A nanobody against a predicted HicB family nuclease

A surface that mixes carboxylates with hydrophobic side chains sets a binder two tasks: to replace the water it strips from the charges, and to fit closely over the nonpolar patches between them. The site here is such a surface, formed mainly by a helix and neighboring strands of a predicted RNase H fold nuclease of the HicB family from Planctomicrobium piriforme. Every structure and binding effect described is a prediction, and none of the binders has been made or assayed.

The target sequence, possibly one domain of the protein: MKIGETCRGGFSNTDSDRQKRYGIMARKKHTFQVLVEQDEEGWYVAECPALKGCYTQGKTYEEVMDNIRDVIELCLEELRASGQSVPTQPEIISVRRVEVVI

The starting nanobody: QVQLVESGGGLVQAGDSLRLSCAASGLTSGYYILGWFRQAPGREREFVASIRGSGSTTYGTDSVKGRFAISRDNAKNTMYLQMNSLKPEDTAVYYCAADNLTAYRPGYDYWGQGTQVTVSS

Modelled complex:
């Protein structure tokens, strides 16, 4: 059984057979909102709020973005394996600072 | 427990090719970056190449990028380094390493014992 490859040589069962068994097994583009912060030690921390437990860290912005992409893919595979759908993502309207005095 | 075992090192002549393998065990899920590092006598250990579970690769220098190719077989939990057009300055102990992306402060915390590559003139 051939699964999840790019250049498979087509023998990977016909497209018709895979579509019947799996529906649409072709990759779909998914877009997720990612929040990136830099902590007090200079590490970048990224999280994807739509996916439970989806966060990572990196020494540079570029690294953390690469890392969070990998973690998002892992989270999505876990959802697929458990039969769950991709969660609905709320729209972010604003991010604000609020000052309080205690 | 993560364990990494390198193989494929040896003595070759300049211009030859060599393929290193890294057998990994104890990797849970596909969230490790796997990498190759090398250390020549009297020098600091240096980054050679890395590969993500997605297949995305990074190389340490342009000289390595044009001659070395890293690849990964997730089904076998094995990483490879194809080294072409070898030069005497490639002589080093080559190490396989793993970086757990979901750990607090990701970094290469797991290392193999190393395999010697010697390139004679």
């Amino acid at each position: 059984m051939k699964i999840g490859e790019t250049c498979r040589g087509g023998f990977s069962n016909t497209d018709s057979d895979r579509q019947k068994r799996y529906g649409i097994m072709a990759r779909k583009k998914h877009t997720f909102q990612v929040l990136v912060e830099q902590d007090e030690e200079g590490w970048y921390v990224a999280e994807c709020p739509a996916l439970k437990g989806c966060y990572t860290q990196g020494k540079t912005y570029e690294e953390v973005m690469d890392n969070i992409r990998d973690v998002i893919e892992l989270c999505l595979e876990e959802l697929r394996a458990s039969g769950q759908s991709v969660p609905t993502q709320p729209e972010i309207i604003s991010v604000r600072r609020v000052e309080v005095v205690i | 427990q993560v364990q990494l075992v390198e193989s494929g090192g040896g003595l070759v002549q300049a211009g030859d090719s060599l393929r290193l393998s890294c057998a990994a065990s104890g990797l849970t899920s596909g969230y490790y970056i796997l990498g190759w590092f090398r250390q020549a006598p009297g020098r600091e250990r240096e980054f050679v190449a890395s590969i993500r579970g997605s297949g995305s690769t990074t190389y340490g220098t342009d000289s390595v990028k044009g001659r070395f190719a890293i690849s990964r077989d997730n089904a076998k939990n094995t990483m490879y380094l194809q080294m072409n057009s070898l030069k005497p300055e490639d002589t080093a102990v080559y190490y396989c390493a793993a970086d757990n992306l979901t750990a607090y402060r990701p970094g290469y915390d797991y290392w193999g014992q190393g395999t010697q590559v010697t390139v004679s003139s």

Numbering runs sequentially along each chain, without an antibody scheme. At the start, the binder's Tyr31 in CDR1 and Arg52 in CDR2 face the target's helix, while CDR3 spans helix and strands. Each round mutates the incumbent, the best design so far.

Round 1 puts lysine in place of Arg105 in CDR3, and the design ranks worse. The arginine forms salt bridges with the target's Asp39 and Glu41, lies against Trp43 and hydrogen bonds to Gln57. With lysine there is no reliable pose, suggesting that charge alone cannot replace the flat guanidinium and its several donors.

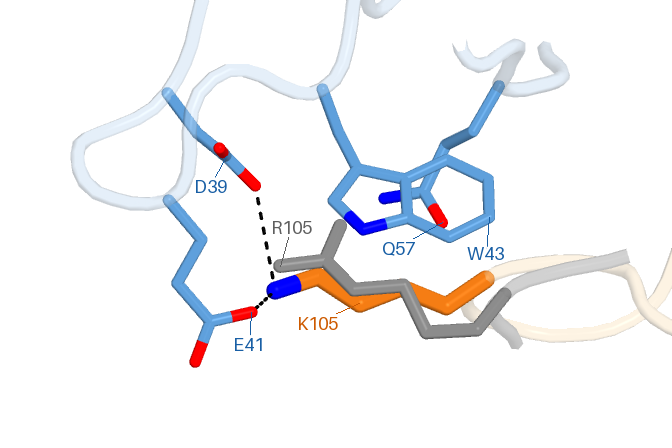
Lysine in place of Arg105 near target Asp39, Glu41, Trp43 and Gln57, with the old side chain gray, the new one orange and target residues blue. Here and below, any dashes link polar atoms that lie close in one sampled model; the description keeps to bonds found in a majority of the models.

Round 2 puts lysine in place of Arg52, for a predicted gain. Lysine keeps the salt bridge to the target's Asp70 but gives up arginine's contacts with Asp66 and Asn67. The binder shifts, and its Thr102 now meets target Tyr55. The benefit may lie in that repositioning, since the local losses do not explain it. Lys52 is carried forward.

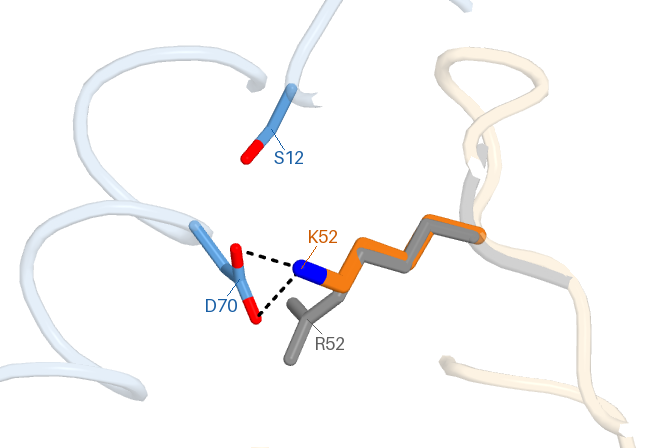
Lysine in place of Arg52 with target Ser12 and Asp70, the old binder laid onto the new pose.

Round 3 combines isoleucine in place of Thr28, phenylalanine in place of Ile33 and proline in place of Arg105, and ranks far worse. No dependable pose emerges. In CDR1, Thr28 had no steady contact and Ile33 only grazed target Asp70. Losing Arg105's network is the likeliest cause, but the mutations are not separated.

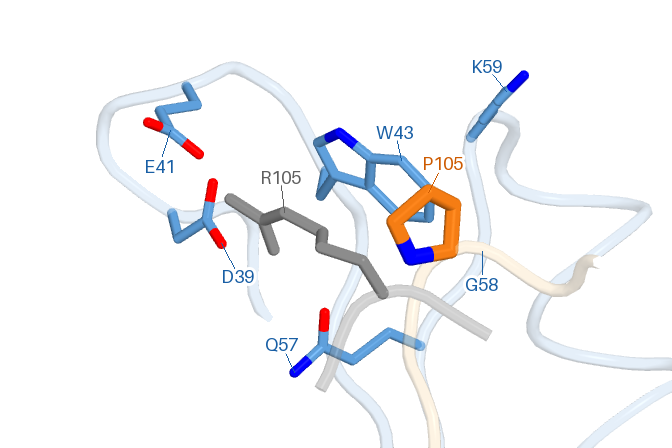
Proline in place of Arg105 with target Asp39, Glu41, Trp43 and Gln57, the variant laid onto the earlier pose.

Round 4, arginine in place of Thr102 in CDR3, brings a predicted loss. Threonine rests against the target's Tyr55 and Val71. Arginine keeps Tyr55 and hydrogen bonds to the backbone of target Gly53, but leaves Val71 as the pose moves. A compact side chain seems to suit this nonpolar spot better.

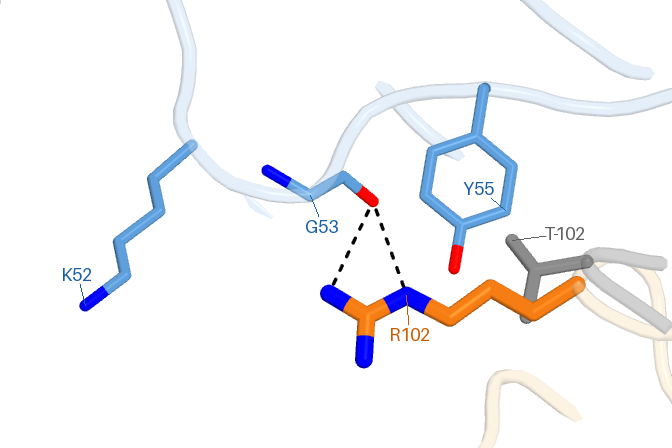
Arginine in place of Thr102 with target Lys52, Gly53 and Tyr55, the old binder laid onto the new pose.

Round 5 tries leucine in place of Pro106 in CDR3, which the model finds far less likely to bind. Proline sits against target Gln57, whereas the leucine variant has no trustworthy pose. The ring may hold the backbone in a shape that presents the neighboring Arg105.

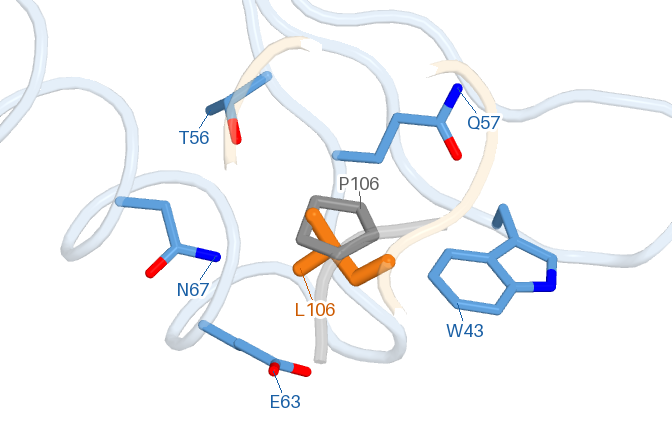
Leucine in place of Pro106 among target Trp43, Thr56, Gln57, Glu63 and Asn67.

In round 6, proline in place of Gly53 in CDR2 ranks about the same. A glancing touch on target Leu74 becomes real packing, and in the shifted pose the binder's Arg45, Phe47 and Asp99 reach the target's Ile3, Cys7 and Arg8, respectively. The extra contacts bring no clear advantage, and glycine stays.

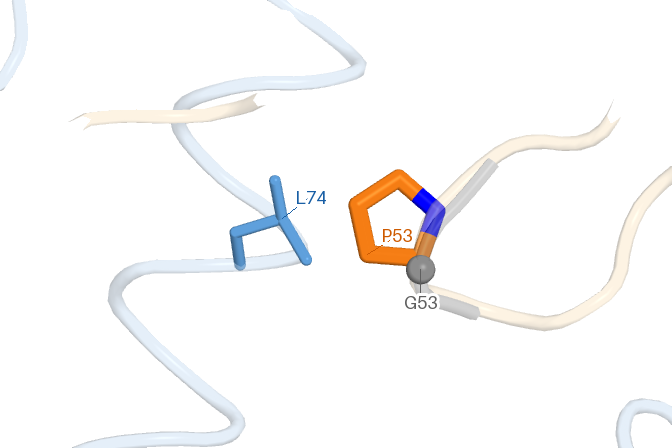
Proline in place of Gly53 beside target Leu74, the old binder laid onto the new pose.

Round 7 places histidine at Gly55 in CDR2, and by the model the design is more likely to bind. Glycine had no steady contact, and histidine only brushes target Glu77. However, the pose changes so that the binder's Tyr31 meets Glu78 and its Ser54 backbone hydrogen bonds to Glu77. The gain therefore looks indirect. His55 joins Lys52 in the incumbent.

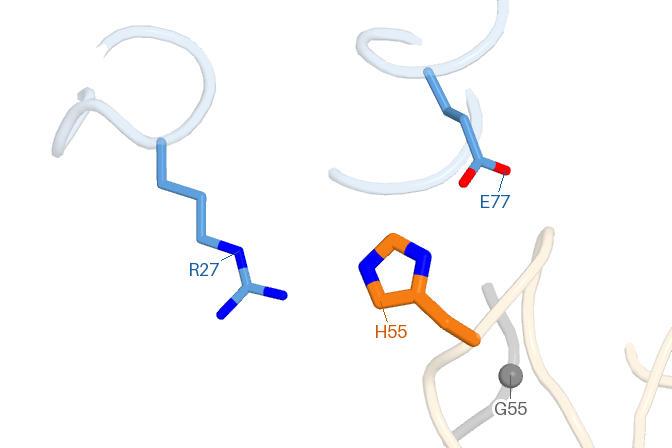
Histidine in place of Gly55 with target Arg27 and Glu77.

Round 8 tests leucine in place of Pro106 on this new incumbent, with a large predicted loss. Again the proline's contact with target Gln57 gives way to an uncertain pose, so the change in CDR2 does not appear to relax the demand on CDR3.

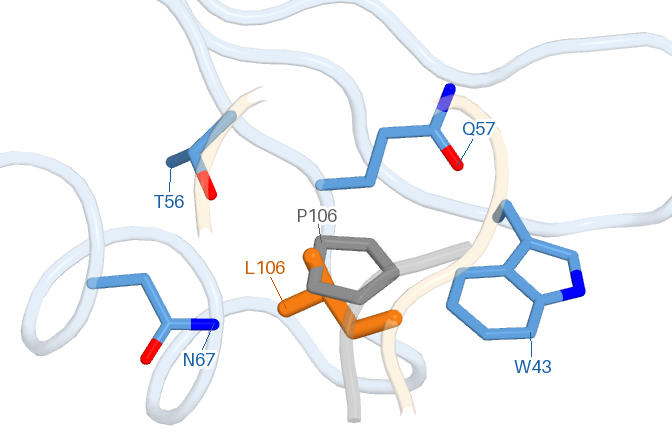
Leucine in place of Pro106 among target Trp43, Thr56, Gln57 and Asn67.

Round 9 revisits arginine in place of Thr102 and ranks far worse. As before, the binder moves and trades target Val71 for target Gly53 while keeping Tyr55. These contacts do not show why the penalty is larger now.

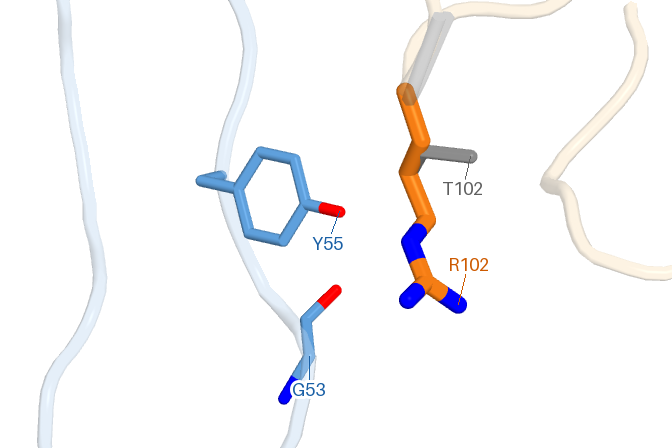
Arginine in place of Thr102 with target Gly53 and Tyr55, the old binder laid onto the new pose.

Round 10, proline in place of Tyr31, gives a predicted loss. Tyrosine covers the target's Val71, Leu74, Cys75 and Glu78, hydrogen bonding to the last. In a shifted pose, proline retains only Val71 and Leu74, and nothing evidently makes up for its shorter reach.

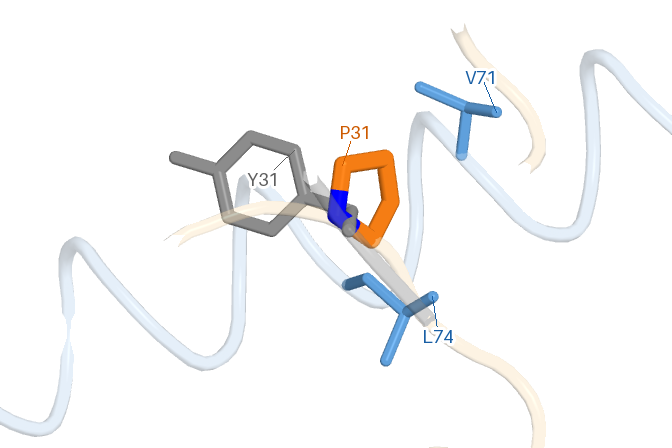
Proline in place of Tyr31 with target Val71 and Leu74, the old binder laid onto the new pose.

Round 11 returns to proline in place of Gly53, which ranks worse. Glycine lightly touches the target's Leu74 and Glu77, and proline only Leu74. The binder shifts and its Ser54 loses the backbone hydrogen bond to Glu77. That bond was not yet there to lose in round 6, which may explain the difference.

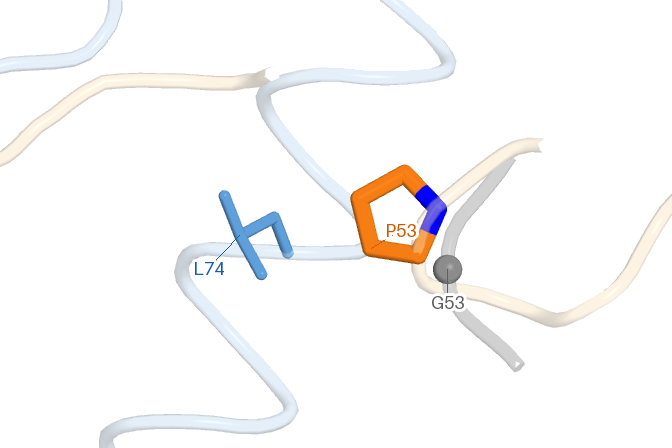
Proline in place of Gly53 near target Leu74, the old binder laid onto the new pose.

With arginine in place of Gly53, round 12 is far less likely to bind, by the model. Arginine packs against target Leu74 but gains no salt bridge, and the shifted pose again breaks the bond from binder Ser54 to Glu77. This arrangement of the loop seems to leave little room for a side chain here.

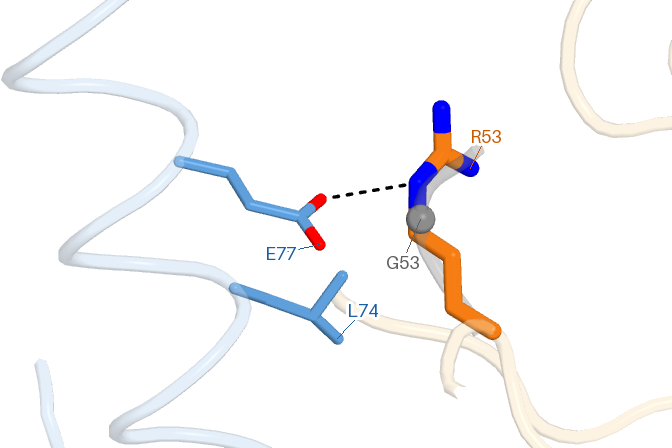
Arginine in place of Gly53 with target Leu74 and Glu77.

Round 13 combines proline in place of Tyr31, arginine in place of Lys52 and proline in place of Gly53, and ranks better. The binder resettles around target Asp70. Pro31 touches it along with Val71 and Leu74, Pro53 packs against it, and Arg52 keeps the salt bridge while recovering Asp66 and Asn67. The binder's Ser54 exchanges Glu77 for hydrogen bonds to Asp70 and Glu73, though its Leu101 loses target Val71. Each proline alone had set this same incumbent back, so the mutations probably depend on one another, and none can take sole credit. All three are kept.

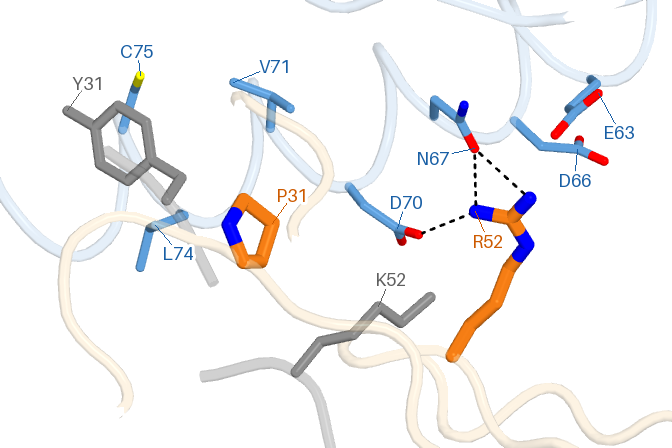
Proline in place of Tyr31 and arginine in place of Lys52, along the target helix including Asp66, Asn67, Asp70, Val71 and Leu74.

Round 14, asparagine in place of Ser54 in CDR2, leaves the ranking essentially unchanged. Serine's hydrogen bonds to the target's Asp70 and Glu73 fade to light touches, and the binder's His55 loses its packing and hydrogen bond with Glu73 as the pose moves. The contacts do not explain why this costs so little. Serine stays.

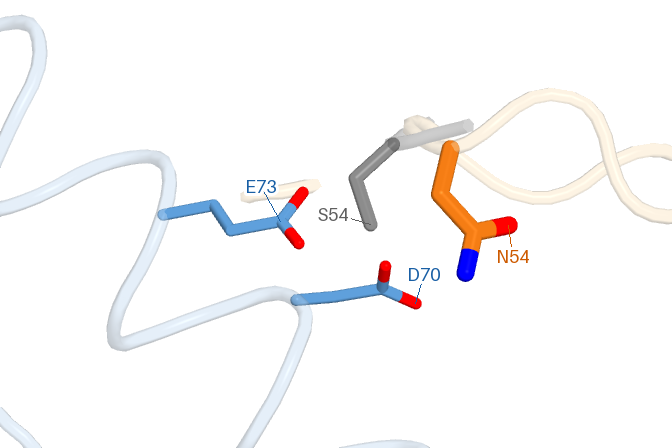
Asparagine in place of Ser54 with target Asp70 and Glu73.

Round 15 sets phenylalanine in place of Gly30 in CDR1, and the result is a predicted loss. Like glycine, the ring only skims target Leu74. Meanwhile the binder shifts, its Pro31 leaves Asp70, and its Ser54 loses both hydrogen bonds. The bulk apparently disturbs neighbors without adding useful packing.

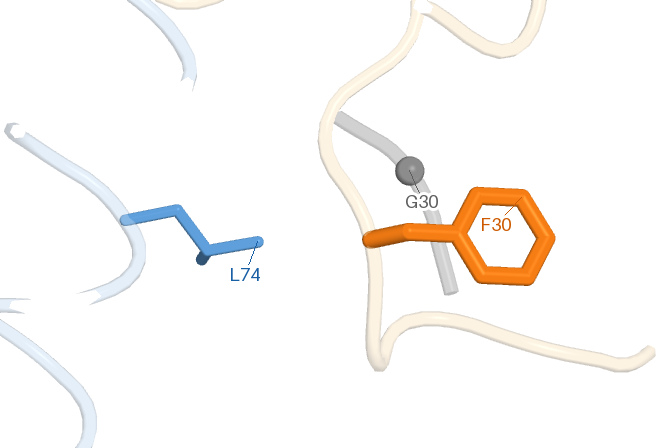
Phenylalanine in place of Gly30 near target Leu74.

Round 16 brings glutamate in place of Pro31, serine in place of Arg105 and methionine in place of Pro106, and ranks far worse. The model settles on no convincing pose. Glutamate puts a negative charge where proline touched target Asp70, and both CDR3 residues that held Gln57 are gone. Any of these could contribute.

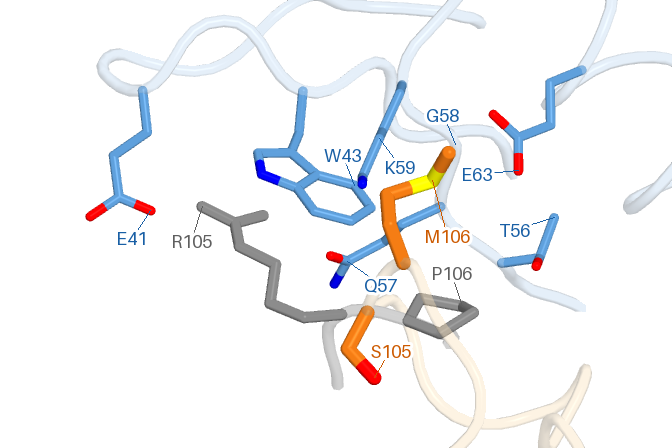
Serine in place of Arg105 and methionine in place of Pro106 with target residues including Glu41, Trp43 and Gln57, the variant laid onto the earlier pose.

Round 17, glycine in place of Arg105, produces a large predicted loss. Of that residue's contacts, only the backbone hydrogen bond to target Gln57 survives. In the shifted pose, the binder's Pro106 leaves Gln57 and its Ser54 loses the bond to Asp70. A new backbone bond from Thr102 to target Tyr55 does not compensate, which points to the arginine side chain as an anchor.

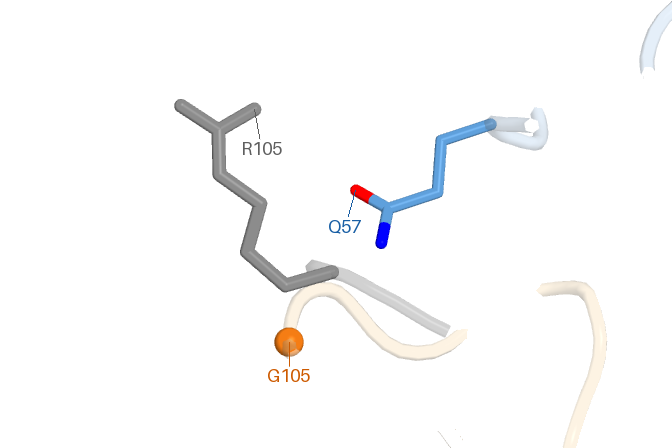
Glycine in place of Arg105 with target Gln57, the old binder laid onto the new pose.

The best design is that of round 13, which ranks far better than the start and has a confidently predicted interface. It carries Pro31, Pro53 and His55, with the original Arg52 restored.

Its sequence: QVQLVESGGGLVQAGDSLRLSCAASGLTSGPYILGWFRQAPGREREFVASIRPSHSTTYGTDSVKGRFAISRDNAKNTMYLQMNSLKPEDTAVYYCAADNLTAYRPGYDYWGQGTQVTVSS

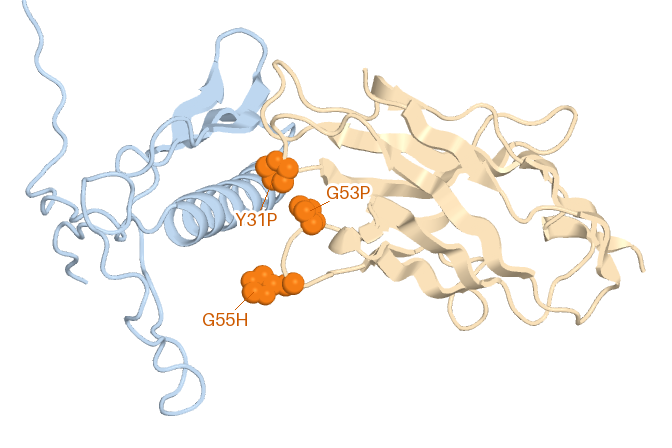
The final complex, with the target pale blue, the binder pale orange and side chains that differ from the start as orange spheres.

For this target, the predictions favor a conserved CDR3. Binder position 105 wants arginine to engage the target's Asp39, Glu41, Trp43 and Gln57, followed by proline at 106. Compact Thr102 covers target Val71, while Leu101, never varied, lies against Asn67 and Asp70 and bonds to Thr56 through its backbone.

On the helix, they favor a positive side chain at binder position 52 to pair with target Asp70, with lysine or arginine preferred according to the neighbors. Prolines at 31 and 53 pay off only in the combination with Arg52. Ser54 and His55 offer polar partners to target Glu73, although asparagine is tolerated at 54. The predictions argue against replacing Arg105, even with lysine, and against leucine at 106, arginine at 53 or 102, and phenylalanine at 30.